# Mutating a nanobody against GvpG

The target is gas vesicle protein GvpG from Flavobacterium.

Target sequence: MVKTQLQEVFGKLSPYVKNRVMPVIDILLERAEDLDSMNRKDNVDYYEDELESIMKEVRKIKYIEDQWQIMNAKLKNN

Starting nanobody, numbered sequentially: QVQLQESGGGLVQPGGSLRLSCAASGFTFSDYDMYWVRQAPEKGLEWVSTIFAKTGNAYYKDSVKGRFTVSRDNAKNTLYLQMNSLKPEDAAQYYCARDLLTPLDEDYRGQGTQVTVSS

A model of the two together, with the target as the first chain:
């Protein structure tokens, strides 16, 4: 299930990042649920396009988390 | 600099139609997947539609399927949303975007265009 995999990824986000991007997380989980509910054989092009689009947004969120971790580490090491 | 300018909103009765436009500049429009998102007062950002640059395929939130049609004109750098059979729940500020994260920040998103559906 795409939705379950995304929930695991988003569950690992820091609270700060998660709260800032929560509206996008909600959008991506809704879109993932739609993917999980469709007949993939009848919708191959749509499924692949949509999954790629979702994963692009997930990668951007992970990038924001990585940058937050770097910045947070610098602030703590005065 | 990337600019997206939404227009075409307005006041409409339930069952009415509107066509939204999004004029893009400052980037190669034809290379980017494009999104319509919306935000009602005191609600989070909601995805409405995606149109893919690679395939031209269009995808919709279930609640708008069959009523809304997204399209793009790469020669005019313009994205469209044809909205038919409008319902009170469609009332929102509509934004076009080339990603989902930029519209989260009011300083970086466009003004949007307001759709109001009065009963």
């Amino acid at each position: 299930m795409v939705k379950t995999q995304l929930q695991e990824v988003f569950g690992k986000l820091s609270p700060y990042v998660k709260n800032r991007v929560m509206p996008v997380i909600d959008i991506l989980l809704e879109r993932a649920e739609d993917l999980d509910s469709m007949n993939r054989k009848d919708n191959v092009d749509y499924y692949e396009d949509e999954l790629e689009s979702i994963m692009k947004e997930v990668r951007k969120i992970k990038y924001i988390e990585d940058q937050w971790q770097i910045m947070n580490a610098k602030l703590k090491n005065n | 600099q990337v600019q997206l300018q939404e227009s075409g909103g307005g006041l409409v009765q339930p069952g009415g139609s509107l066509r939204l436009s999004c004029a893009a500049s400052g980037f190669t429009f034809s290379d980017y997947d494009m999104y319509w998102v919306r935000q009602a007062p005191e609600k989070g950002l909601e995805w409405v539609s995606t149109i893919f640059a690679k395939t031209g395929n269009a995808y919709y939130k279930d609640s708008v399927k069959g009523r809304f049609t997204v399209s793009r004109d790469n020669a005019k750098n313009t994205l469209y949303l044809q909205m038919n059979s409008l319902k009170p729940e469609d009332a929102a500020q509509y934004y076009c975007a080339r990603d989902l994260l930029t519209p989260l920040d009011e300083d970086y998103r466009g003004q949007g265009t307001q759709v109001t559906v009065s009963s």

All structures and outcomes here are computed predictions that no measurement has verified.

## Step 1: p.Phe52Gly and p.Thr102Leu

How would p.Phe52Gly with p.Thr102Leu change the interaction with the target?

Result: They are predicted to weaken it. In CDR2, Phe52 rests against target Asp49, Glu50 and Ser53, while CDR3's Thr102 makes no lasting contact. The variant cannot be placed confidently, perhaps because glycine removes that packing.

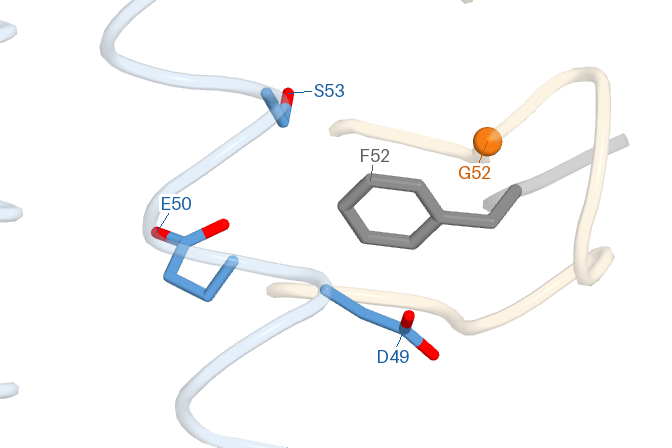
The p.Phe52Gly site, with the old side chain gray, the new residue orange and target Asp49, Glu50 and Ser53 blue. Only one of the repeated predictions is pictured each time, with dashes for its possible hydrogen bonds; the text goes by what most predictions agree on, which may be fewer bonds.

## Step 2: p.Asp33Asn

Should we expect p.Asp33Asn to boost binding?

Result: No, expect a decline. Asp33 in CDR1 forms a salt bridge with target Lys56. Losing the charge may matter, though the variant's position is too uncertain to tell.

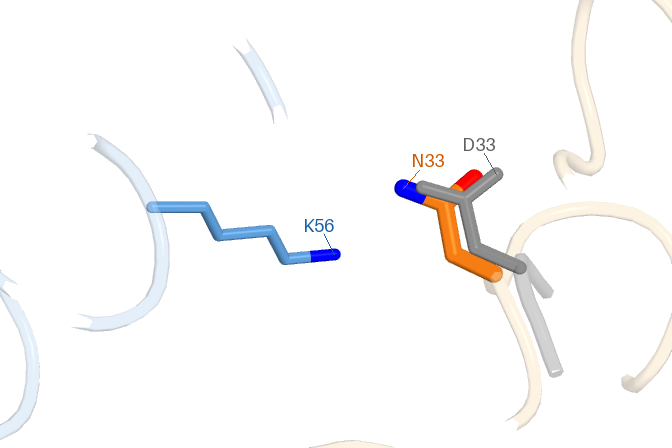
Mutation p.Asp33Asn beside target Lys56.

## Step 3: p.Asn57Ser and p.Leu104Arg

Would you expect p.Asn57Ser with p.Leu104Arg to loosen the binder's hold?

Result: Yes, the predicted hold loosens. CDR2's Asn57 hydrogen-bonds to target Asp49, and CDR3's Leu104 covers target Val21, Pro23 and Val24. No reliable arrangement emerges afterwards. Serine may be too short, or charged arginine may suit the nonpolar patch poorly.

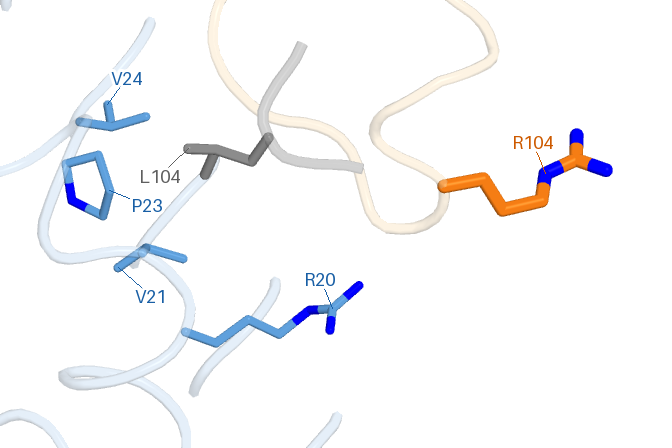
Mutation p.Leu104Arg, overlaid on the earlier pose, with target Arg20, Val21, Pro23 and Val24.

## Step 4: p.Tyr35Leu and p.Tyr59Asp

Would we regret ordering p.Tyr35Leu with p.Tyr59Asp?

Result: Probably; modelled binding gets worse. CDR1's Tyr35 hydrogen-bonds to target Ser53 and Glu57, and CDR2's Tyr59 leans on target Tyr46. The new contacts are uncertain, but leucine lacks the hydroxyl, and aspartate brings negative charge toward an acidic surface.

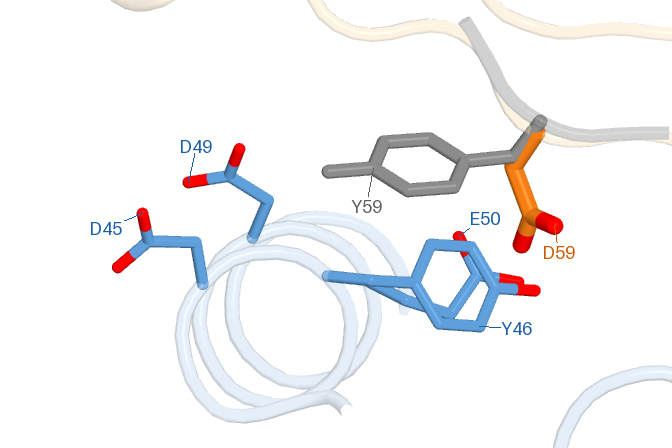
Mutation p.Tyr59Asp, overlaid on the earlier pose, with target Asp45, Tyr46, Asp49 and Glu50.

## Step 5: p.Asn57Arg

Would p.Asn57Arg help or hurt the interaction?

Result: Hurt, the model predicts. Arginine could in principle turn the hydrogen bond with target Asp49 into a salt bridge, yet no convincing complex forms. The site may favor asparagine's size.

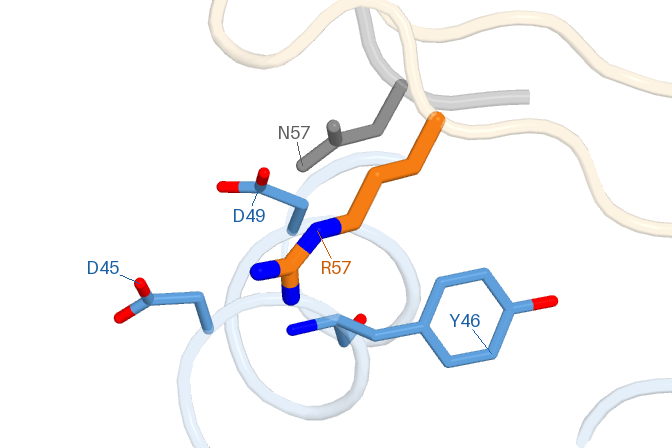
Mutation p.Asn57Arg near target Asp45, Tyr46 and Asp49.

## Step 6: p.Asp99Glu

Is binding diminished in the p.Asp99Glu variant?

Result: Yes, predicted binding is diminished. CDR3's Asp99 lies near target Glu57, another negative residue. Longer glutamate might worsen the repulsion, but its placement is unresolved.

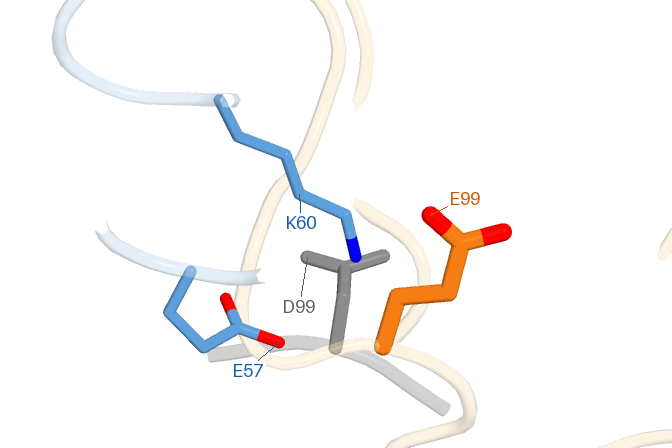
Mutation p.Asp99Glu, overlaid on the earlier pose, with target Glu57 and Lys60.

## Step 7: p.Leu100Phe

How would p.Leu100Phe change the interaction?

Result: It is expected to weaken it. CDR3's Leu100 nestles against target Val24 and Glu57, its backbone hydrogen-bonding to the latter. The variant finds no dependable fit, possibly because the ring is too bulky.

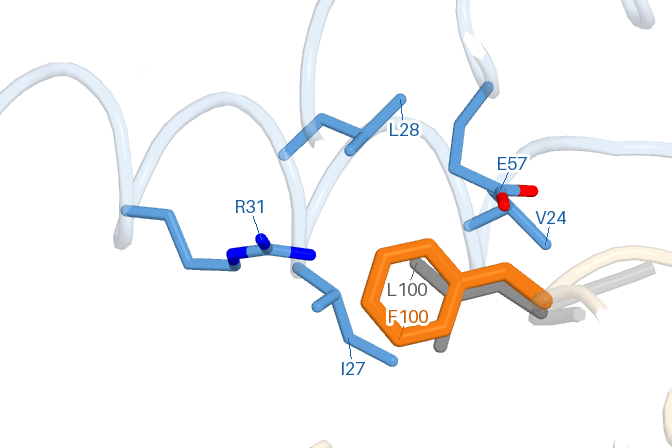
Mutation p.Leu100Phe among target Val24, Ile27, Leu28, Arg31 and Glu57.

## Step 8: p.Leu100His

Should we expect p.Leu100His to boost binding?

Result: No, a decline is predicted. Leucine's contact with target Val24 again gives way to an uncertain complex, suggesting that a polar ring is also a poor substitute. The starting nanobody remains the working design.

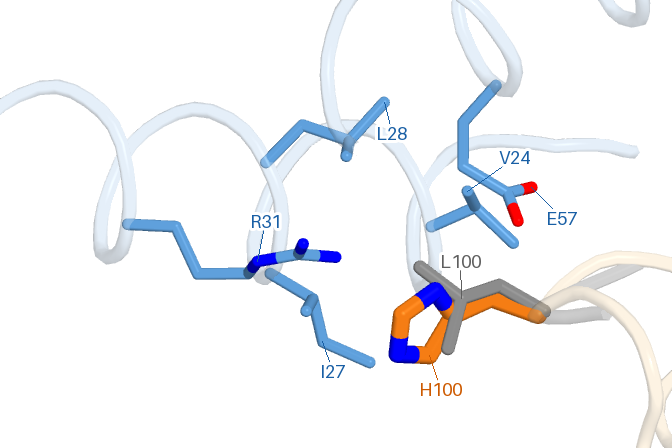
Mutation p.Leu100His among target Val24, Ile27, Leu28, Arg31 and Glu57.

## Step 9: p.Phe52His and p.Glu106Ala

Would you expect p.Phe52His with p.Glu106Ala to loosen the hold?

Result: No, the predicted hold tightens greatly. His52 keeps phenylalanine's packing against target Asp49, Glu50 and Ser53 and adds hydrogen bonds to both acids. Binder Asn57 and Tyr59 gain contacts with target Tyr46, and binder Asp33 hydrogen-bonds to target Ser53.

CDR3 position 106 has no stable contact before or after. Histidine's compact polar ring is therefore a plausible cause, but removing a negative charge may also contribute. Both mutations enter the working design.

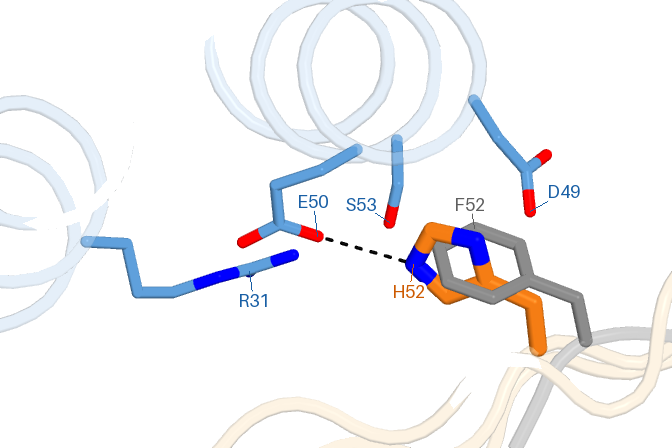
Mutation p.Phe52His with target Arg31, Asp49, Glu50 and Ser53.

## Step 10: p.His52Lys and p.Ala58Thr

Would we regret ordering p.His52Lys with p.Ala58Thr?

Result: Probably; computed binding worsens. Lys52 forms a salt bridge with target Asp49 but abandons Glu50, while CDR2 position 58 keeps its backbone hydrogen bond to target Tyr46. Binder Trp47 and Leu104 lose some packing. Engaging both acids may matter more than charge.

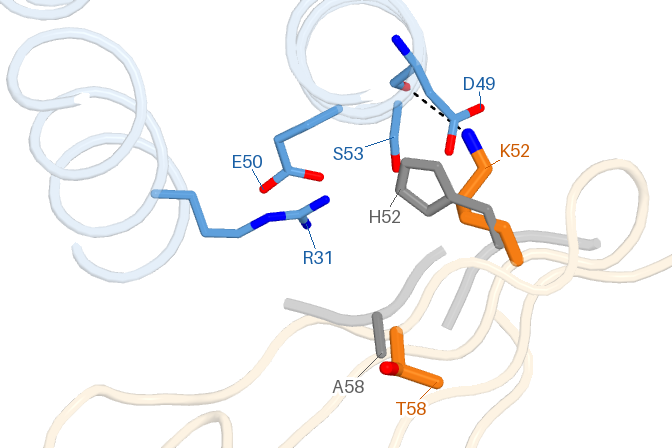
Mutations p.His52Lys and p.Ala58Thr with target Arg31, Asp49, Glu50 and Ser53.

## Step 11: p.Pro103Ala

Would p.Pro103Ala help or hurt?

Result: Help, according to the prediction. Neither residue makes persistent target contact, so the effect seems indirect: removing rigid proline may let CDR3 settle differently. Binder Asp99 gains a salt bridge with target Lys60, and binder Asp62 no longer sits near like-charged target Asp34, although binder Leu100 stops packing against target Glu57. The working design takes this mutation.

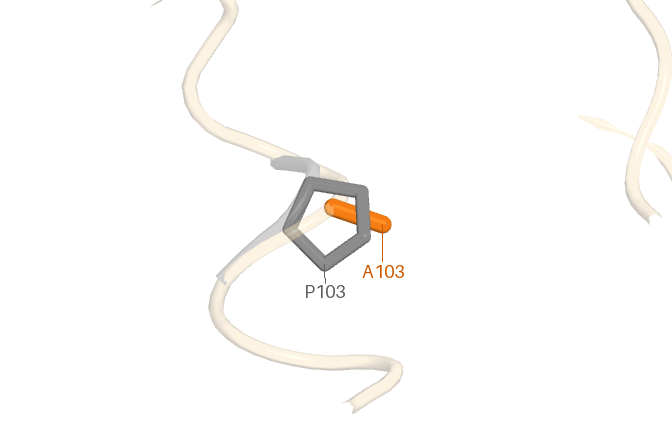
Mutation p.Pro103Ala, with no target residue near enough to draw.

## Step 12: p.Asp33Glu and p.Leu104Tyr

Is binding diminished with p.Asp33Glu and p.Leu104Tyr?

Result: Yes, predicted binding falls sharply. Binder Asp33 now only grazes target Ser53, whereas Leu104 still covers target Val21, Pro23 and Val24. The variant has no trustworthy placement. Tyrosine may overfill that patch, though glutamate could share the blame.

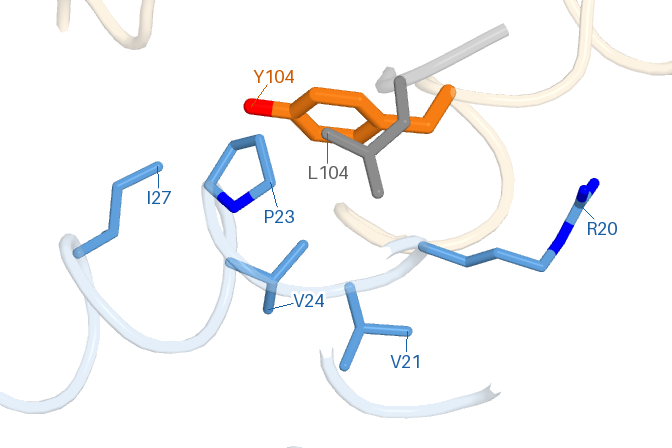
Mutation p.Leu104Tyr with target Arg20, Val21, Pro23, Val24 and Ile27.

## Step 13: p.His52Tyr and p.Lys54Gly

How would p.His52Tyr with p.Lys54Gly change the interaction?

Result: They would weaken it, in the model. Tyr52 retains the packing and the hydrogen bond to target Glu50, but not the bond to Asp49. CDR2 position 54 has no regular partner either way. Binder Asp33 and Tyr35 gain contacts, but Ala58 and Tyr59 lose hydrogen bonds to target Tyr46, suggesting a less well seated CDR2.

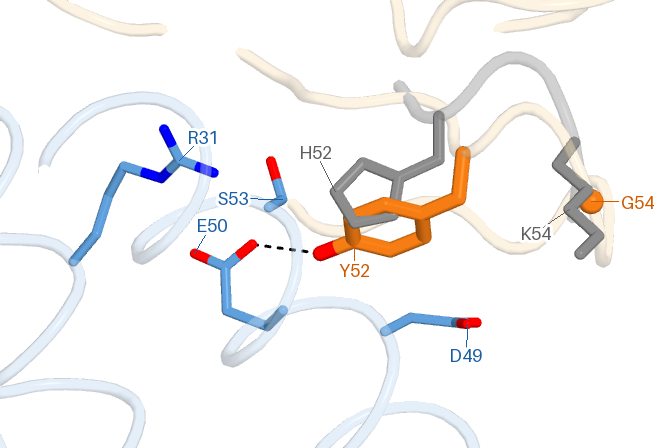
Mutations p.His52Tyr and p.Lys54Gly with target Arg31, Asp49, Glu50 and Ser53.

## Step 14: p.Tyr59Met and p.Leu104Pro

Should we expect p.Tyr59Met with p.Leu104Pro to boost binding?

Result: No, expect a steep decline. Met59 keeps tyrosine's contacts with target Met38 and Glu50 but loses Tyr46, and Pro104 lets go of the nonpolar patch. Binder His52 and Ala58 also lose hydrogen bonds. With both loops disturbed, neither mutation can be singled out.

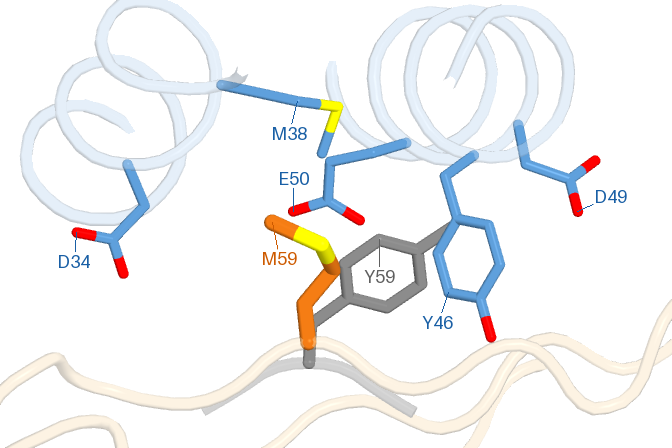
Mutation p.Tyr59Met with target Asp34, Met38, Tyr46, Asp49 and Glu50.

## Step 15: p.Leu100Ile

Would you expect p.Leu100Ile to loosen the hold?

Result: Yes, the modelled hold loosens. Both side chains touch target Val24 and Ile27, so local contacts do not explain the drop. Farther away, binder Tyr59 loses contact with target Met38.

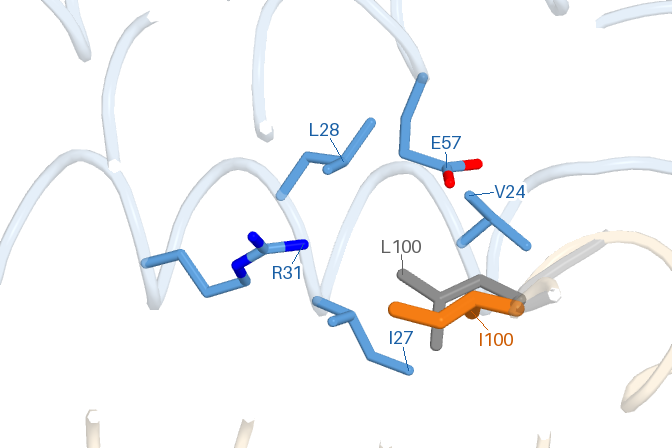
Mutation p.Leu100Ile among target Val24, Ile27, Leu28, Arg31 and Glu57.

## Step 16: p.Thr50Val and p.Leu100Met

Would we regret ordering p.Thr50Val with p.Leu100Met?

Result: Probably; predicted binding gets much worse. CDR2's Val50 brushes target Arg31, as threonine does, and also Glu50; Met100 still meets target Val24 and Ile27. Despite new polar contacts elsewhere, binder Tyr59 loses target Met38, and binder Lys65 loses its salt bridge with target Asp34. These shifts do not clearly explain so large a drop.

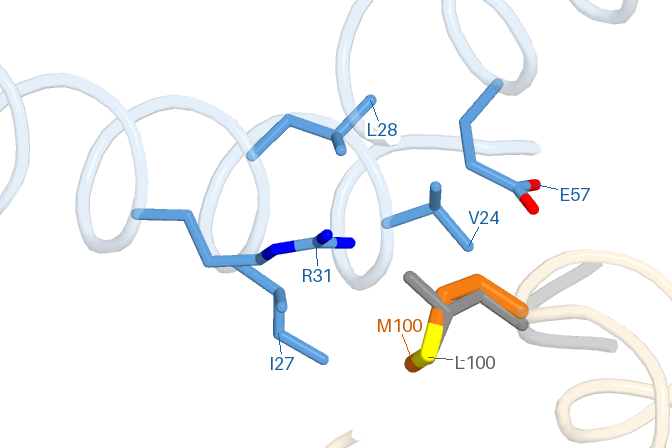
Mutation p.Leu100Met among target Val24, Ile27, Leu28, Arg31 and Glu57.

## The design with p.Phe52His, p.Pro103Ala and p.Glu106Ala

The best design carries these three mutations, has a confidently modelled interface and is predicted to bind far better than the start.

Final sequence: QVQLQESGGGLVQPGGSLRLSCAASGFTFSDYDMYWVRQAPEKGLEWVSTIHAKTGNAYYKDSVKGRFTVSRDNAKNTLYLQMNSLKPEDAAQYYCARDLLTALDADYRGQGTQVTVSS

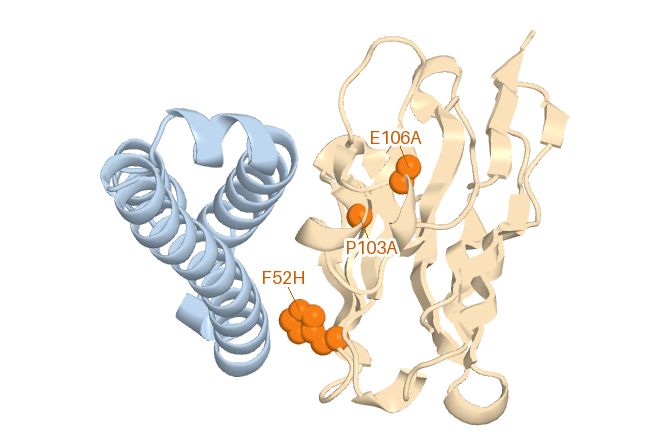
The final complex, with the target pale blue, the binder pale orange and the mutated side chains as orange spheres.

What does GvpG want from a binder? In CDR2, the predictions favor a compact polar ring, His52, that hydrogen-bonds to both target Asp49 and Glu50. Small polar Thr55 and Asn57 also engage target Asp49, and aromatic Tyr59 lies against target Met38, Tyr46 and Glu50.

In CDR3, they favor leucines at 100 and 104 on the nonpolar surface around target Val24, aspartate at 99 near target Lys60, and alanine over proline at 103. Binder Leu101 and framework Trp47 add packing, while Lys61 and Lys65 pair with target Glu30 and Asp34, though no step tests these positions.

The predictions argue against replacing binder Leu100, even conservatively, lengthening side chains at 57 or 99, or putting asparagine at 33. They also disfavor replacing His52, Tyr59 or Leu104, although that evidence comes only from paired mutations.